# Designing a minibinder against OsmC

A single tyrosine is the only aromatic residue at this site on OsmC, the osmotically inducible protein from Bacillota. Around it lies a largely helical surface, rich in lysines and edged by loops. The binder is a 71-residue minibinder. All structures and binding effects described here are calculated estimates, and it would take experiments to confirm them.

Target sequence: MGQKVQAEVVFGNKFEGELLLKEGSISIGMKPHQTSPYRLLQGALVSCFHSTFMDVMEKKRKTFEGVSYVTEGEKRDEVPATLKTLHMNIVVKGASDEKAVMKSFEMAAKYCSVFQTISHVAEITYNVTFE

Starting binder: GEEFGVDEDTDPELLAAGRKFRRGEPLTADEVFNLLVLMNMSDEFSDEDEEEAMELAMQFPNYRDFFRRYQ

Co-folded model of the target and the binder:
């Protein structure tokens, strides 16, 4: 039996709710401080992808000062409008070894479970810029 | 370092996992993760080797053992 995953999300009678955490929550809704379905989806991708990337870099004993991601998606022109493509613009600051970074992202794409989950429906691409 | 074509200062745990794989010895979950990282660094493993390593990883029901990510 595979690993079980769970989340608890609570709404009232309008689109305003909370993704519950062990302590606190992430607010969901239409207000400026609240996240949205697709922002959550893209955040989940980046979080998993980055976590895998970090694990690989640590094992290689290679370092970086920071990484930032800007994601852009396109939905299909159909109903429901499912995700067709998703692109990550990645900036890596202070890399000790740029080739190791590129190989590590390659490995993250292959073994990140959220990346692979989304890839069943959308083409995921990325580019990397070094600063 | 000449072993597996990687730098001499490569983490010994990665090299040990590679050696166990080549000898057909059983690997722990941590060792399979190390093997996958080594394969990512090295050009001396075939696509068939990587497929075999993935099959080993699937023997462990908790993928968290291979990647210490947040879920």
């Amino acid at each position: 039996m595979g690993q079980k995953v769970q989340a608890e999300v609570v709404f009232g009678n309008k689109f305003e709710g909370e993704l519950l955490l062990k302590e606190g929550s992430i607010s969901i809704g239409m207000k400026p401080h609240q996240t949205s379905p697709y922002r959550l989806l893209q955040g989940a991708l980046v979080s998993c992808f980055h976590s895998t990337f970090m694990d690989v870099m640590e094992k290689k004993r290679k370092t970086f000062e920071g990484v930032s991601y800007v994601t852009e998606g396109e939905k299909r022109d159909e109903v429901p409008a499912t995700l067709k493509t998703l692109h990550m613009n990645i900036v890596v600051k202070g890399a000790s070894d740029e080739k190791a970074v590129m190989k590590s992202f390659e490995m993250a794409a292959k073994y990140c479970s959220v990346f692979q989950t989304i890839s069943h429906v959308a083409e995921i691409t990325y580019n990397v810029t070094f600063e | 370092g000449e072993e597996f074509g990687v730098d001499e200062d490569t983490d010994p745990e990665l090299l040990a996992a590679g050696r166990k794989f080549r000898r057909g010895e059983p690997l722990t979950a941590d060792e399979v993760f190390n093997l996958l990282v080594l394969m990512n660094m090295s050009d001396e493993f075939s696509d068939e080797d990587e497929e075999e390593a993935m099959e080993l990883a699937m023997q462990f029901p908790n993928y968290r053992d291979f990647f210490r990510r947040y879920q």

At the start, the binder's second helix lies across target Asp55, Lys59, Lys60, Lys103 and Met107. The tyrosine, Tyr111, meets binder Leu36, Met54 and Phe67, while binder Asp11 pairs with target Arg61. Each variant is made from the best design so far, called the template, and compared with it.

## Leu14→Asp and Gln71→Val

With Leu14→Asp and Gln71→Val together, predicted affinity falls. In the template, Leu14 in the binder's first helix grazes target Lys59, and the terminal Gln71 grazes target Ser113. The variant has no reliable pose, so its contacts cannot be read. Putting a charge in place of a helical leucine may unsettle the binder, but the two edits are not separated here.

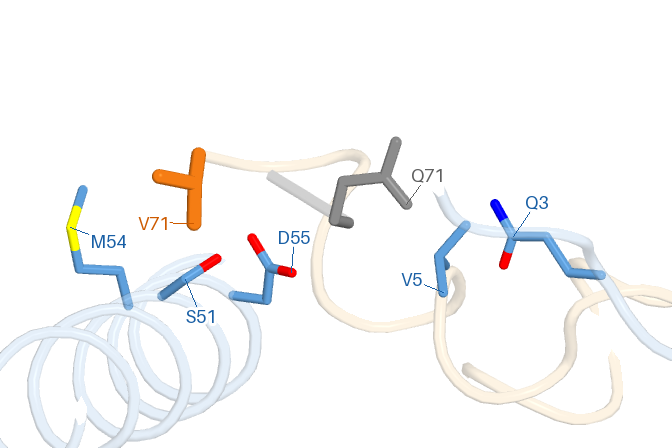
Gln71→Val laid onto the template's pose near target Gln3, Ser51 and Asp55, with the old side chain gray, the new one orange and target residues blue. Throughout, dashed lines are the polar contacts of just the one model drawn; the text follows the consensus of the predictions, so the two can differ.

## Gln71→Asp

Gln71→Asp leaves predicted affinity about level. The faint touch on target Ser113 disappears, and the aspartate finds no lasting partner. The binder's last residue seems to contribute little, and the starting design remains the template.

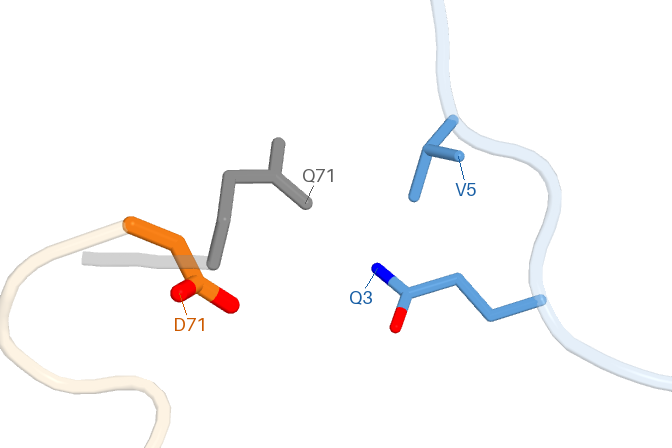
Gln71→Asp beside target Gln3 and Val5.

## Arg64→Gln and Arg68→Asn

Predicted affinity rises with Arg64→Gln and Arg68→Asn, both in the binder's C-terminal loop. The arginines only brush target Gln3 and Asp55, respectively. Gln64 now hydrogen-bonds to the backbone of Gln3, and Asn68 sits lightly against target Cys48, Ser51 and Ser113.

Elsewhere, the backbone of binder Phe67 gains a hydrogen bond to target Thr52. Binder Asp30 forms a salt bridge with target Lys59, and binder Asn34 rests against that lysine, though binder Leu36 loses its packing on target Tyr111. Shorter, neutral side chains may let the loop settle closer to a lysine-rich target. The credit belongs to the pair, and both edits enter the template.

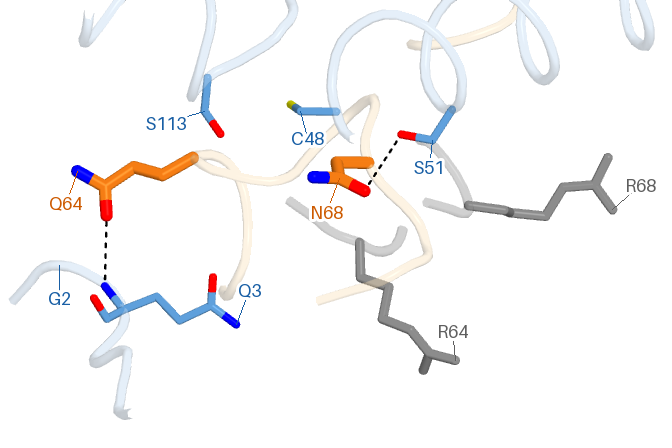
Arg64→Gln and Arg68→Asn near target Gly2, Gln3, Cys48, Ser51 and Ser113, with the old binder laid onto the new pose.

## Tyr70→Asp

Tyr70→Asp makes little difference to predicted affinity. The tyrosine, in the same loop, rests on target Ser51, whereas the aspartate holds no steady contact. Binder Gln64 also loses its hydrogen bond to target Gln3, and binder Arg69 stops packing against target Asp55. The contacts do not explain why these losses cost so little. Tyr70 stays.

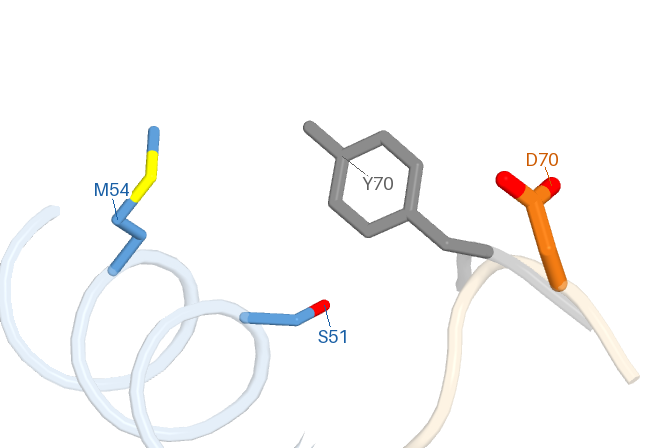
Tyr70→Asp next to target Ser51 and Met54.

## Arg69→His

Predicted affinity holds steady with Arg69→His. In the binder's loop, the arginine lies against target Asp55 and forms salt bridges with it and with Glu58. Histidine gives up the salt bridges but keeps the packing and hydrogen-bonds to Asp55. The charge pairing thus appears replaceable, although the edit is not adopted.

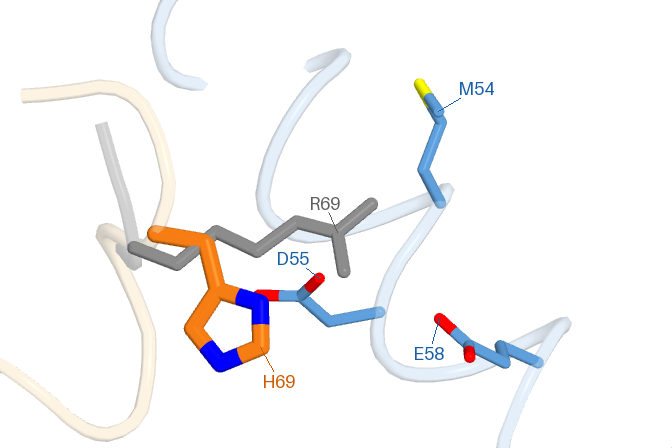
Arg69→His facing target Met54, Asp55 and Glu58.

## Asn40→Tyr

Asn40→Tyr makes predicted affinity fall sharply. From the binder's second helix, Asn40 hydrogen-bonds to target Lys60 and to the backbone of Lys103, while fitting against Lys103 and Met107. With tyrosine there, no dependable pose emerges. A small amide can both donate and accept hydrogen bonds in a tight space, and the much larger ring probably cannot fit or make the same links.

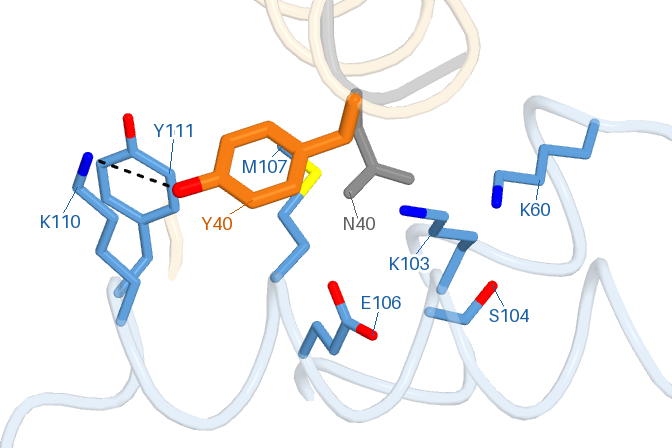
Asn40→Tyr among target Lys60, Lys103, Met107 and Tyr111.

## Asp11→Asn

With Asp11→Asn, predicted affinity rises. The aspartate, in the loop before the binder's first helix, lies against target Arg61 and forms a salt bridge with it. Asparagine keeps the packing, hydrogen-bonds to Arg61 and adds a hydrogen bond to the backbone of target Lys59.

Unlike a carboxylate, an amide can donate a hydrogen bond to a backbone carbonyl. That may be worth more here than a salt bridge exposed to water. Asn11 joins the template.

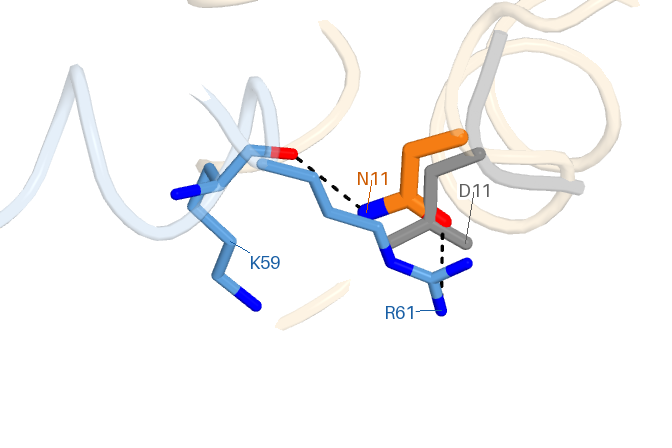
Asp11→Asn beside target Lys59 and Arg61.

## Tyr70→Asp with Asn11 in place

On the updated template, Tyr70→Asp leaves predicted affinity essentially unchanged. As before, the contact with target Ser51 goes, along with the hydrogen bond from binder Gln64 to the backbone of target Gln3. The same result in both settings suggests that neither contact is essential. The template keeps its tyrosine.

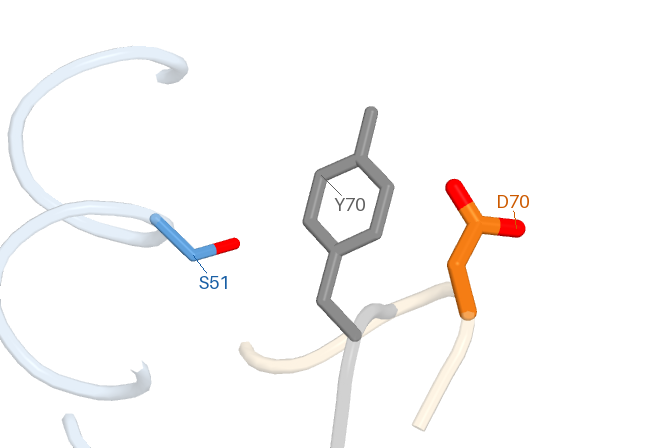
Tyr70→Asp near target Ser51.

## Asn34→Ser

Asn34→Ser has no clear effect on predicted affinity. Asn34, in the binder's second helix, both hydrogen-bonds to target Lys59 and leans on it. The smaller serine keeps only the hydrogen bond, while binder Glu13 gains a salt bridge to the same lysine. Lys59 seems able to trade one nearby partner for another, and Asn34 is retained.

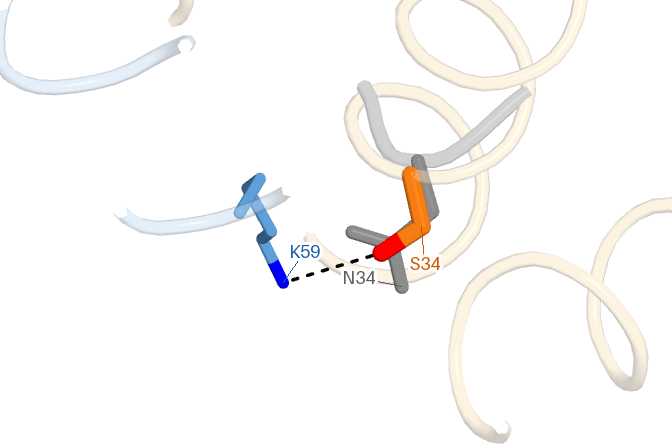
Asn34→Ser next to target Lys59.

## Pro12→Lys and Arg69→Met

Combining Pro12→Lys with Arg69→Met makes predicted affinity fall. Pro12, at the start of the binder's first helix, skims target Arg61. The lysine makes no stable contact, and neighboring Asn11 loses its hydrogen bond to Arg61. Met69 only grazes target Asp55, where arginine had packing and a salt bridge. Either change could be responsible, since both weaken contacts with the target, and neither is kept.

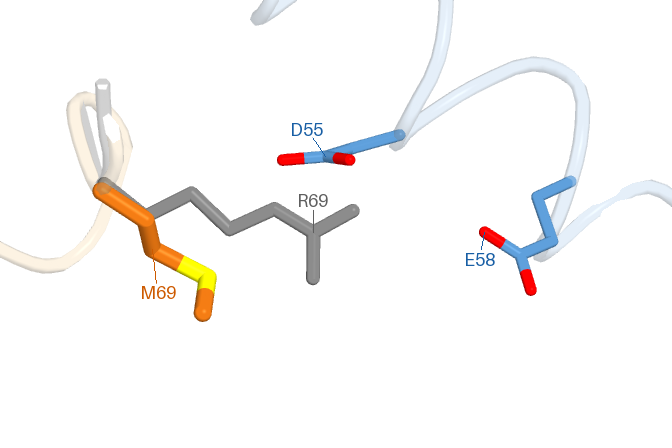
Arg69→Met near target Asp55 and Glu58.

## Asn11→Tyr and Phe33→Arg

Predicted affinity falls steeply with Asn11→Tyr and Phe33→Arg. Tyr11 lies against target Lys60 and Arg61 and hydrogen-bonds to the Lys60 backbone, replacing the asparagine's bonds to Lys59 and Arg61. In the second helix, Phe33 covers target Asp55 and Lys59, but Arg33 hardly reaches Lys59.

Binder Leu14 and Asn34 also lose their packing on Lys59. A new salt bridge from binder Glu13 to Arg61 and renewed packing of binder Leu36 on target Tyr111 do not compensate. Stripping the cover from Lys59 while placing a positive charge beside it is a plausible cause, though each edit's share is unknown.

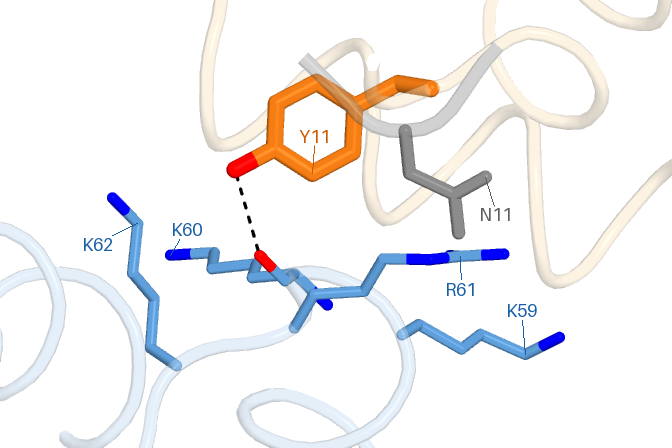
Asn11→Tyr near target Lys59, Lys60, Arg61 and Lys62.

## Met54→Gln and Arg69→Leu

The pair Met54→Gln and Arg69→Leu keeps predicted affinity about where it was. In the binder's third helix, Gln54 preserves the methionine's packing on target Tyr111 and adds a hydrogen bond to it. Leu69 loses the salt bridge and only skims target Ser51 and Asp55. Binder Gln64 gains packing on target Gly2, and binder Asn68 a hydrogen bond to target Ser113. Gains and losses may cancel, or each may be minor. The template is unchanged.

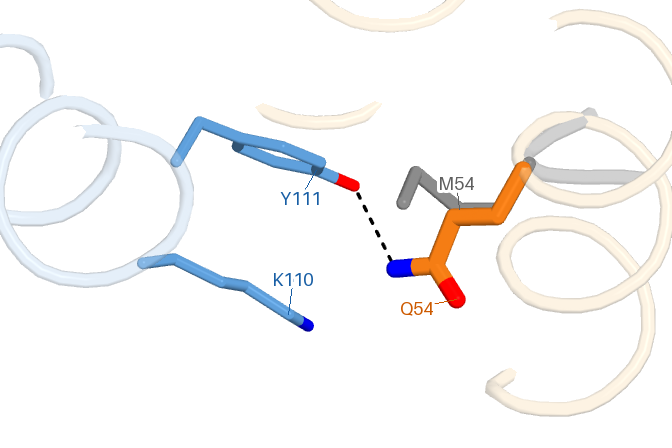
Met54→Gln beside target Lys110 and Tyr111.

## Asn11→Glu and Leu36→Lys

Asn11→Glu with Leu36→Lys brings a large fall in predicted affinity. Glu11 restores a salt bridge to target Arg61 but lacks the hydrogen bond to the Lys59 backbone. In the second helix, Leu36 lightly touches target Met107 and Tyr111, whereas Lys36 hydrogen-bonds to Tyr111.

Binder Glu50 loses its own hydrogen bond to that tyrosine, Leu14 comes off target Lys59, and Gln64 loses its bond to target Gln3. The return to an acid at position 11 may hurt, as may a charge beside hydrophobic Met107, but this variant cannot tell them apart.

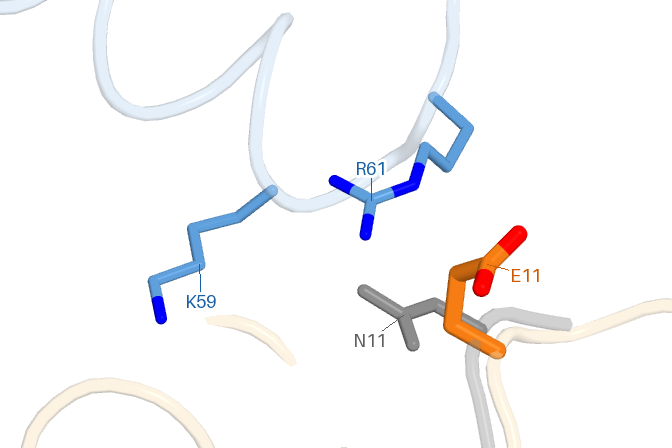
Asn11→Glu beside target Lys59 and Arg61.

## Phe67→Met

Phe67→Met makes predicted affinity rise. In the binder's loop, the phenylalanine packs against target Thr52, Met107 and Tyr111. Methionine gives up the packing on Thr52 but keeps the rest, as well as the backbone hydrogen bond to Thr52.

Binder Phe33 and Val37 now reach target Val56, and binder Leu36 settles against Tyr111. A slimmer, more flexible hydrophobic side chain probably lets the second helix sit closer. Met67 is carried forward.

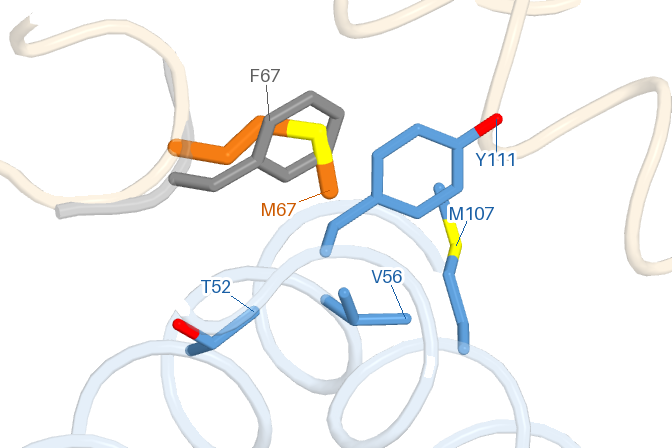
Phe67→Met among target Thr52, Val56, Met107 and Tyr111.

## Phe33→Gln

With Phe33→Gln, predicted affinity falls a long way. The phenylalanine spans target Asp55, Val56 and Lys59. Glutamine keeps only the contact with Lys59, and binder Asn34 loses its packing on that lysine. This single edit suggests that a broad nonpolar face is needed over the valine and the lysine's hydrocarbon stem, which also fits the earlier variant containing Arg33.

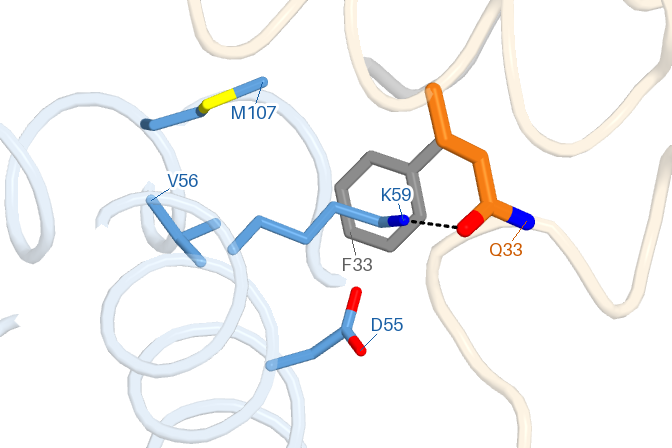
Phe33→Gln facing target Asp55, Val56, Lys59 and Met107.

## Arg69→Phe

Predicted affinity falls with Arg69→Phe. The arginine's packing and salt bridge with target Asp55 give way to glancing contacts with target Cys48 and Cys112, and the pose shifts. Binder Asp65 loses a hydrogen bond to target Gln3, while binder Met67 loses its backbone bond to target Thr52 and its packing on Met107. Since the histidine and leucine variants manage without the salt bridge, displacement of the loop is the likelier cause.

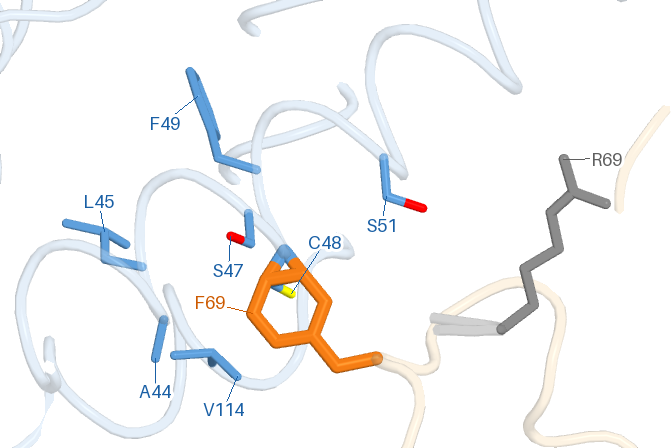
Arg69→Phe near target Cys48, Phe49, Ser51 and Val114, with the old binder laid onto the new pose.

## Arg69→Lys

Arg69→Lys leaves predicted affinity much the same. Lysine keeps the salt bridge to target Asp55, though not the packing against it. The shared positive charge appears to make it an adequate substitute, and Arg69 stays in the template.

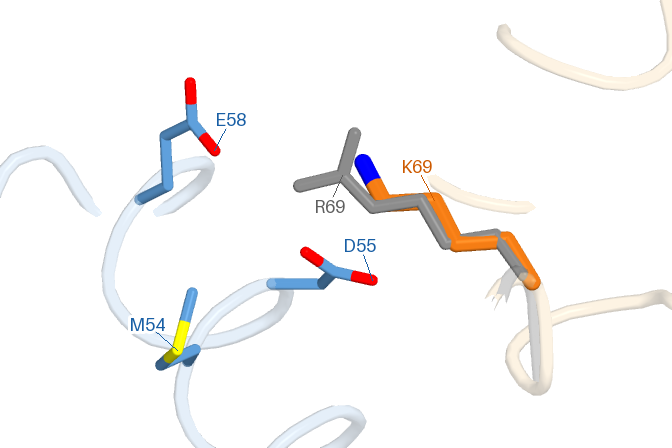
Arg69→Lys facing target Met54, Asp55 and Glu58.

## The best design and what OsmC favors

The best design carries Asp11→Asn, Arg64→Gln, Phe67→Met and Arg68→Asn. Its predicted affinity is far above that of the starting binder, and its interface is modelled with confidence.

Final binder: GEEFGVDEDTNPELLAAGRKFRRGEPLTADEVFNLLVLMNMSDEFSDEDEEEAMELAMQFPNYQDFMNRYQ

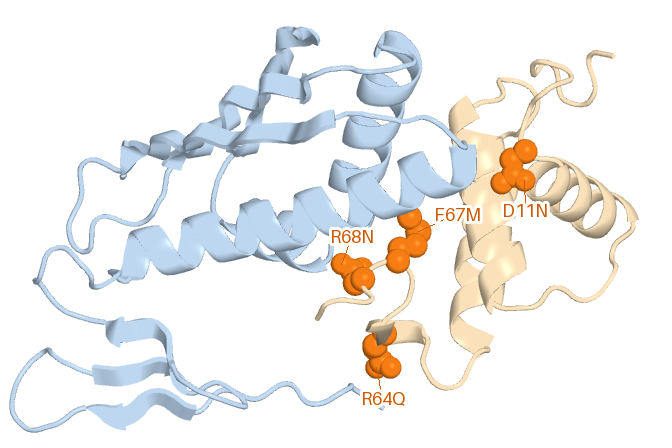
The whole final complex, with the target pale blue, the binder pale orange and side chains that differ from the start as orange spheres.

The predictions favor a hydrophobic center, with binder Phe33, Leu36, Val37 and Met67 covering target Val56, Lys59, Met107 and Tyr111. Position 33 does best with its aromatic ring, while position 67 prefers flexible methionine to phenylalanine.

Around that center, they favor neutral amides: Asn40 against target Lys60 and Lys103, Asn11 against Arg61 and the Lys59 backbone, and Gln64 and Asn68, as a pair, against the Gly2–Gln3 and Tyr111–Ser113 stretches. Binder Asp30 and Glu50 supply salt bridges to target Lys59 and Lys110, though neither position is varied here.

Binder positions 34, 70 and 71 tolerate the small polar replacements tried, and position 69 accepts arginine, lysine or histidine opposite target Asp55. The predictions argue against a bulky ring at position 40, a polar or charged residue at 33, and phenylalanine at 69. They also caution against assuming that this lysine-rich site always rewards an acid, since at position 11 the neutral amide is favored.